Researcher: An arginine stands out at this site on Esterase TesA, met by two glutamates from an 87-residue minibinder.

The target sequence is MRALLLSGCLALVLLTQQAAAQTLLVVGDSISAALGLDTSQGWVALLQKRLADEGYDYRVVNASISGDTSAGGLARLPALLAEEKPALVVIELGGNDGLRGMAPAQLQQNLASMAQKARAEGAKVLLLGIQLPPNYGPRYIEAFSRVYGAVAAQEKTALVPFFLEGVGGVQGMMQADGIHPALAAQPRLLENVWPTLKPLL

The starting binder is MTQAESEQLNKEIIEEQLENLKAKLEDVQNGGEPELSEKAKAQLIEVLKEAIEMYSDALAAGDFTVETFSKLMEKIFQLFEDWKAAN

The two are predicted to dock like this:
Amino acid sequence: MRALLLSGCLALVLLTQQAAAQTLLVVGDSISAALGLDTSQGWVALLQKRLADEGYDYRVVNASISGDTSAGGLARLPALLAEEKPALVVIELGGNDGLRGMAPAQLQQNLASMAQKARAEGAKVLLLGIQLPPNYGPRYIEAFSRVYGAVAAQEKTALVPFFLEGVGGVQGMMQADGIHPALAAQPRLLENVWPTLKPLL
Amino acid sequence: MTQAESEQLNKEIIEEQLENLKAKLEDVQNGGEPELSEKAKAQLIEVLKEAIEMYSDALAAGDFTVETFSKLMEKIFQLFEDWKAAN
């Protein structure tokens, strides 16, 4: 009765503490890692501020890695879920997959597996649809872009269809590399996400 | 997507890439990429010819599984990355 009763009381205290604080996990690539910017200037940092300003009790964990693929995100996700126990997982991957010519079916399988794993741990999932890099013809670009809608329908996730809407290819919104959003774009990236993310909080 | 649908899509993507690379090769041989050094351009032409051969061989082999497709695409991606790093 001694150790079991103490363990039961401790587990109850830990459960109530975790229930009082919620975690939003971002699993993304260089866009969410704020490549070429100070991390405090990135859209994920702006999201963290927006949540606090609007009175949401969320801790944002940015687990984004520059250059990451859907395979890389999938490989890392189980440990992140176990450690962070998020209420919401935001997935921002696929740009590097598209650059490398990954089969669209493989991207779909990887993102679906990520969504399944996150939901199995009790998290809601938000997918951010990525505009593909311009190195491949329209058949590949179209097939790749359709993956996000297919995953969202199959796994019943929330979806931002065009994360870079109003950013990609817009004067002053891209860095000199033409690939990564500029500092000026970061608020627009947040506004592209916020209407879909807010109902999930 | 079924395996059969995925493999047909992979085949169509390879066909599109093959045509795009053939057009790029012709463009470079006819004065395209004037900002490249003669060495960089000559190396680009060789990379384009190698990638075209790899896509052509893949179509002839008829194996469009996700694994074979992804290995092919990664190899070709690496060819171009190696050329960029050298130039």

How do they fit together?

Modeller: All structures and outcomes here are computed predictions, and none is a measurement. That arginine is Arg139; like every residue we discuss from 99 upward, it belongs to the target. Binder helix 1 lies against Tyr136 through Tyr140 and reaches Pro104, while helix 3 follows the stretch from Leu99 to Gln106.

Researcher: What does p.Ser70Phe do in helix 3?

Modeller: The mutant ranks far lower than the start. Ser70 only grazes Ala103, whereas phenylalanine presses against Gly101 and Met102. The ring may be too bulky to sit comfortably on this target loop. The start remains the baseline, our best design so far.

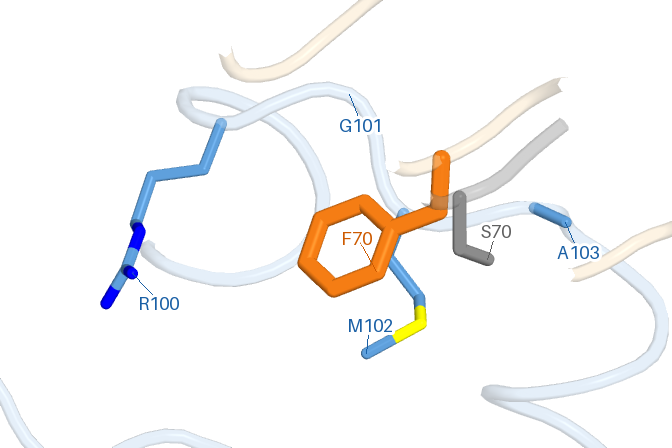
Position 70 in p.Ser70Phe, with the old side chain gray, the new one orange and target residues Arg100 to Ala103 blue. Dashes in these pictures mark polar contacts in a single prediction; only those that persist from model to model count as bonds in the text.

Researcher: And p.Asn20Leu/p.Met73His, in helices 1 and 3?

Modeller: The predicted effect is positive, and the pair joins the baseline. Asn20 skims Gly137, and leucine likewise only brushes Asn135 to Gly137. His73 keeps methionine's contact with Gly101 but gives up Tyr136, whose backbone gains a hydrogen bond from binder Gln17. That bond may help, but neither mutation can be credited alone.

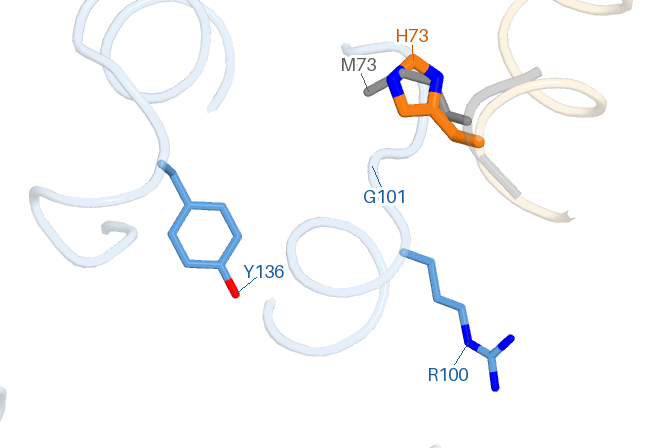
The p.Met73His mutation beside target Arg100, Gly101 and Tyr136.

Researcher: How about p.Phe77Tyr, further along helix 3?

Modeller: It is predicted to be tolerated, ranking about level with the baseline, so Phe77 stays. Either ring rests against Leu99 and Arg100, and the added hydroxyl seems to offer little.

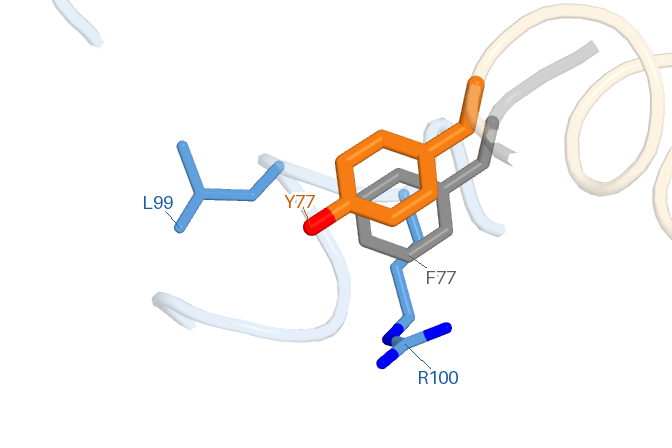
The p.Phe77Tyr mutation with target Leu99 and Arg100.

Researcher: What happens with p.Glu16Tyr in helix 1?

Modeller: It ranks far worse and is dropped. Glu16 lies along Gly137, Pro138 and Arg139, hydrogen bonding to the backbone of Arg139 and Tyr140. Tyrosine keeps only the Gly137 and Pro138 contacts, and binder Leu9 and Ile13 leave Pro104, although Gln17 and Ser70 gain contacts. A carboxylate probably suits the backbone amides at the start of this target helix as a ring cannot.

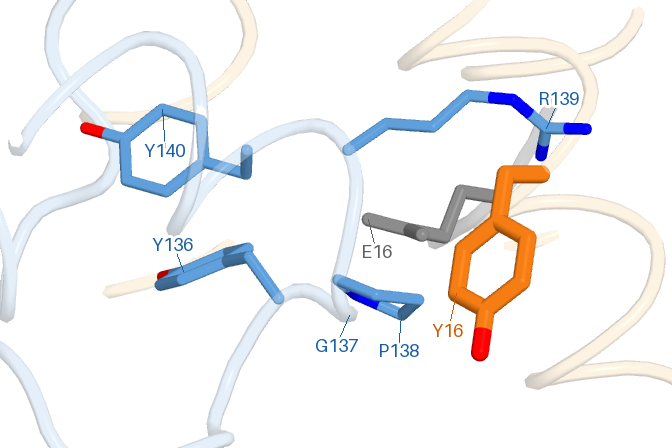
The p.Glu16Tyr mutation with target Tyr136 to Tyr140.

Researcher: And p.Glu16Val/p.Val66Leu, spanning both helices?

Modeller: The pair is predicted to be severely damaging and is not kept. No reliable binding arrangement emerges, so the new contacts are unknown. Valine cannot make Glu16's side-chain hydrogen bonds, a plausible cause, but replacing Val66, which sits against Ala103 and Gln106, could also contribute.

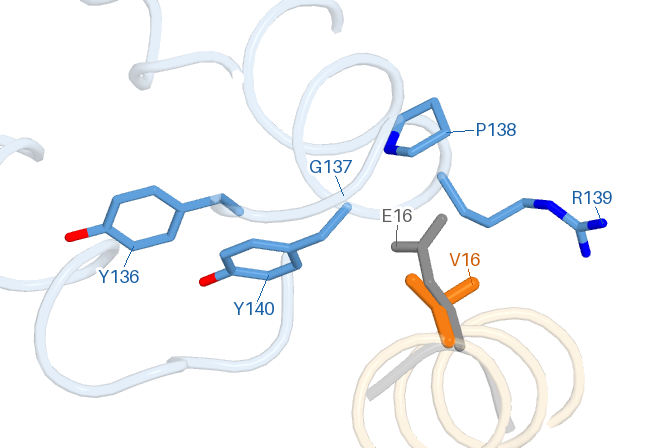
The p.Glu16Val mutation, overlaid on the earlier design's pose, with target Tyr136 to Tyr140.

Researcher: What about p.Asn10Trp in helix 1?

Modeller: Its predicted effect is strongly negative, so Asn10 stays. Asparagine only just reaches Ala103 and Pro104, and with tryptophan the binder's placement becomes uncertain. Perhaps the large ring lacks room, but there are no dependable contacts to confirm that.

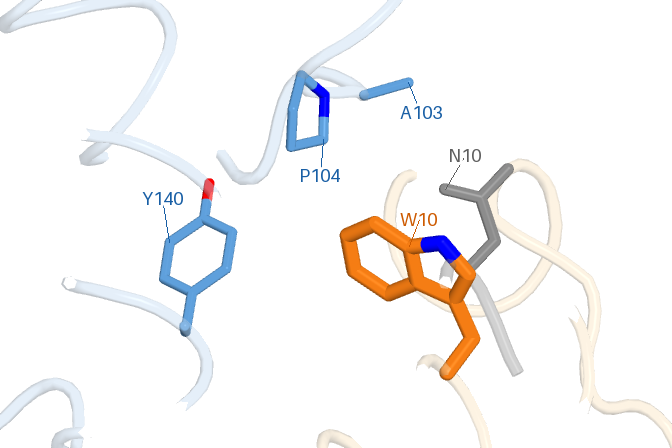
The p.Asn10Trp mutation with target Ala103, Pro104 and Tyr140.

Researcher: How does p.Glu12Ser fare, on the same helix?

Modeller: It ranks about the same, leaving the baseline unchanged. Glutamate's salt bridge to Arg139 disappears, but serine still lies against that arginine and hydrogen bonds to it through its own backbone. The charge pair therefore seems dispensable.

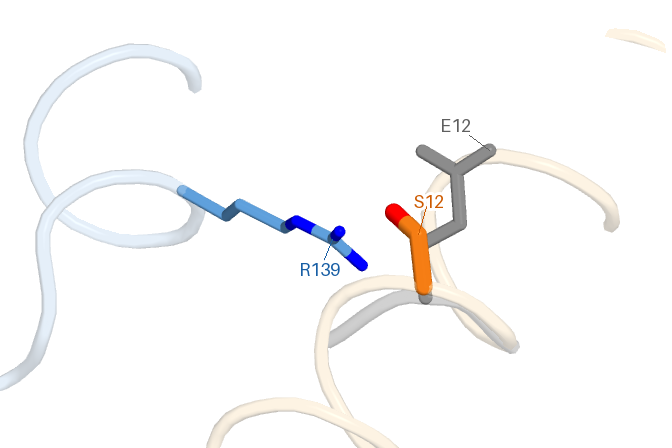
The p.Glu12Ser mutation beside target Arg139.

Researcher: And p.Val66Thr in helix 3?

Modeller: The predicted effect is neutral, and Val66 stays. Valine nestles against Ala103 and Gln106, while the similarly shaped but polar threonine only brushes those and Ala105. Snug contact here apparently matters little.

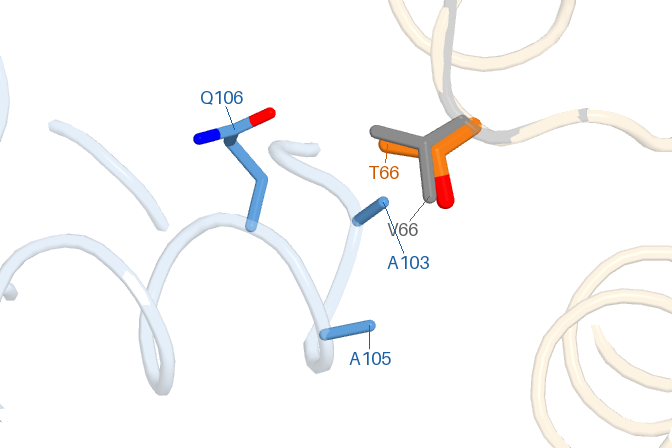
The p.Val66Thr mutation with target Ala103, Ala105 and Gln106.

Researcher: What of the combination p.Val66Thr/p.Phe69His?

Modeller: This mutant ranks lower and is set aside. Thr66 meets Ala105 and Gln106. One turn along, Phe69 covers Met102 and Ala103, but histidine retains only Ala103, though binder Ser70 and Glu74 gain contacts. Since threonine alone is tolerated, the likely cost is replacing a hydrophobic ring beside methionine with a smaller, polar one.

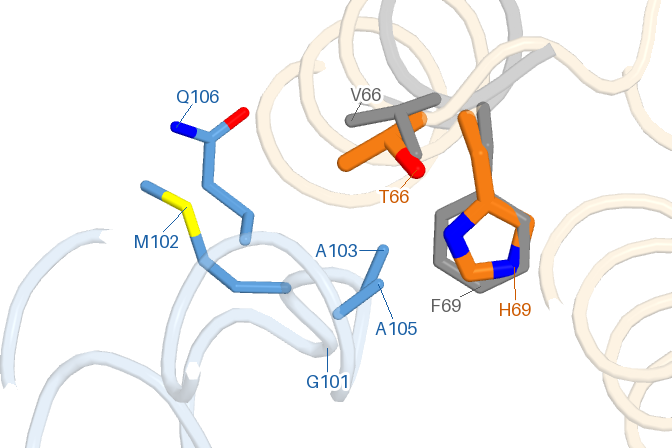
The p.Val66Thr/p.Phe69His pair with target Met102, Ala103, Ala105 and Gln106.

Researcher: What does p.Phe77Glu do?

Modeller: The mutant is predicted to bind more weakly, so the baseline holds. Glutamate still touches Arg100 but loses Leu99. Phenylalanine and tyrosine both reach that leucine, suggesting that a broad ring serves better here than a charge opposite to the arginine's.

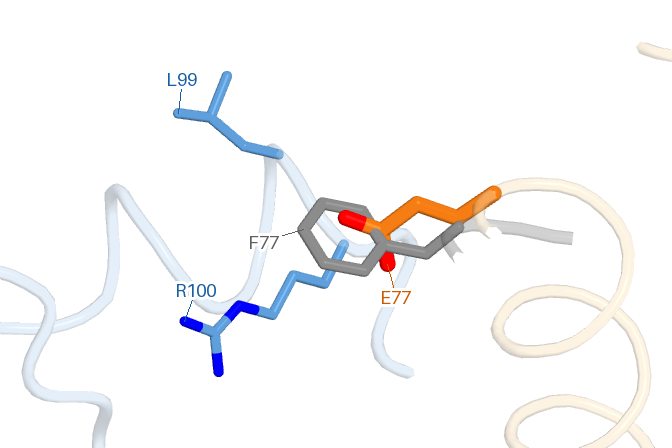
The p.Phe77Glu mutation beside target Leu99 and Arg100.

Researcher: And p.Glu12Asp/p.Val66Phe?

Modeller: It ranks worse, and neither mutation is kept. Aspartate preserves the Arg139 salt bridge, and Phe66 adds Ala105 and Gln109 to valine's partners. Binder Ser70 gains hydrogen bonds, while Leu9 loses Pro104. These contacts do not readily explain the decline or show which mutation causes it.

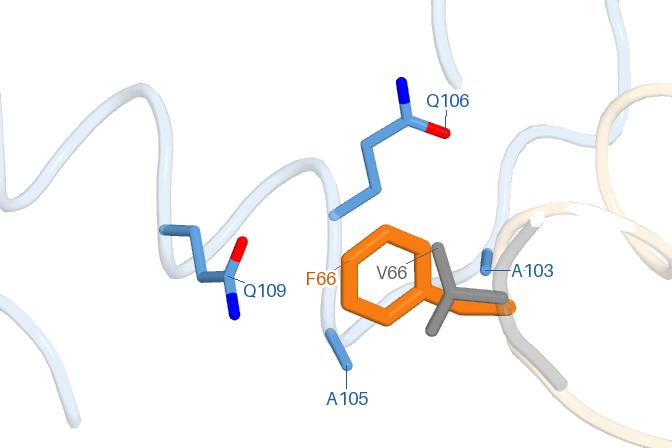
The p.Val66Phe mutation with target Ala103, Ala105, Gln106 and Gln109.

Researcher: How about p.Ser6Ile, early in helix 1?

Modeller: This is predicted to be advantageous and enters the baseline. Serine hardly reaches Ala105, whereas isoleucine settles against it. Covering alanine's methyl group with a hydrophobic side chain seems to outweigh the loss of binder Leu9's contact with Pro104.

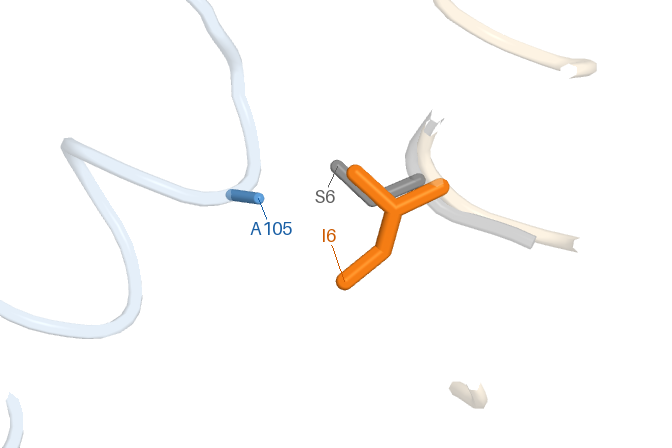
The p.Ser6Ile mutation beside target Ala105.

Researcher: What happens with p.Leu20Phe/p.Phe77Arg?

Modeller: The mutant ranks far lower and is discarded. Leucine's light touch on Asn135 to Gly137 gives way to no consistent contact. Arg77 keeps Arg100 but loses Leu99, and binder Glu74 loses its salt bridge to Arg100. Repulsion between the arginines is plausible, though Phe20 may share the blame.

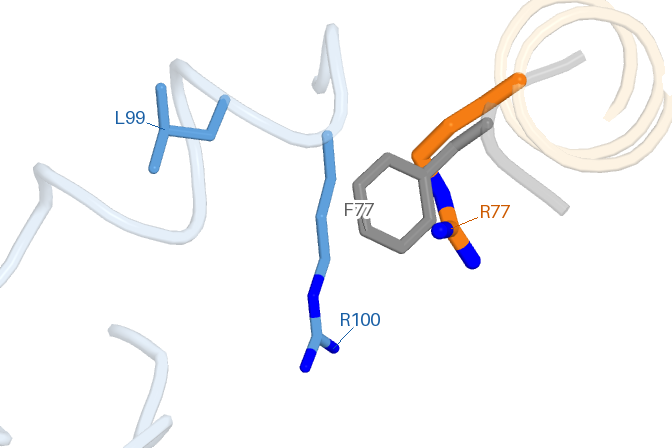
The p.Phe77Arg mutation with target Leu99 and Arg100.

Researcher: And p.Ser70Asn in helix 3?

Modeller: It ranks higher and becomes the baseline. Where serine skims Met102 and Ala103, asparagine rests on Met102 and hydrogen bonds to the Ala103 backbone. Binder Glu74 also gains contact with Met102. A compact amide seems to reach the loop without the bulk of phenylalanine.

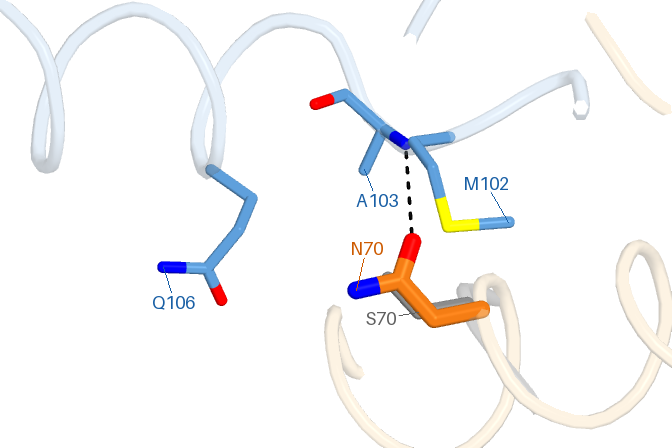
The p.Ser70Asn mutation with target Met102, Ala103 and Gln106.

Researcher: What about its neighbour, p.Phe69Ile?

Modeller: The predicted effect is negative, so Phe69 stays. Isoleucine loses Met102 and scarcely meets Ala103. Binder Glu74 also leaves Met102, although His73 gains a hydrogen bond to the Gly101 backbone. Hydrophobicity alone appears insufficient without the phenyl ring's reach.

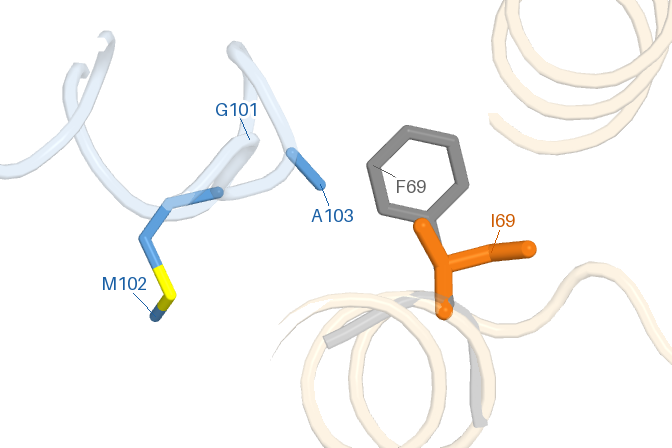
The p.Phe69Ile mutation beside target Gly101, Met102 and Ala103.

Researcher: Which design ranks best overall?

Modeller: The one carrying p.Ser6Ile/p.Asn20Leu/p.Ser70Asn/p.Met73His. It ranks far better than the start, and its interface is predicted with confidence.

Its sequence is MTQAEIEQLNKEIIEEQLELLKAKLEDVQNGGEPELSEKAKAQLIEVLKEAIEMYSDALAAGDFTVETFNKLHEKIFQLFEDWKAAN

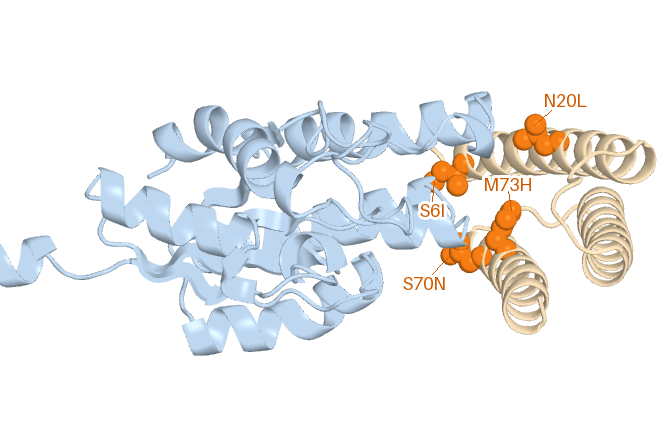
The whole final complex, with the target pale blue, the binder pale orange and side chains that differ from the start as orange spheres.

Researcher: So what does this target want from a binder?

Modeller: On helix 1, the predictions favor glutamate at 16, bonded to the backbone of target Arg139 and Tyr140, and a hydrophobic isoleucine at 6 against Ala105. On helix 3, they favor phenylalanine at 69 over Met102, a compact amide at 70 for the Ala103 backbone, and an aromatic ring at 77 across Leu99 and Arg100. Leu20 and His73 are supported only as a pair. Position 12 tolerates serine, and 66 tolerates threonine.

They disfavor large rings at 10, 16 and 70, trading away the phenyl ring at 69, and charge at 77, though the evidence against arginine comes from a double mutant. Extra contacts alone do not ensure a higher rank: the favored side chains offer hydrogen bonds to the target's backbone and suitably sized nonpolar surfaces to its hydrophobic residues.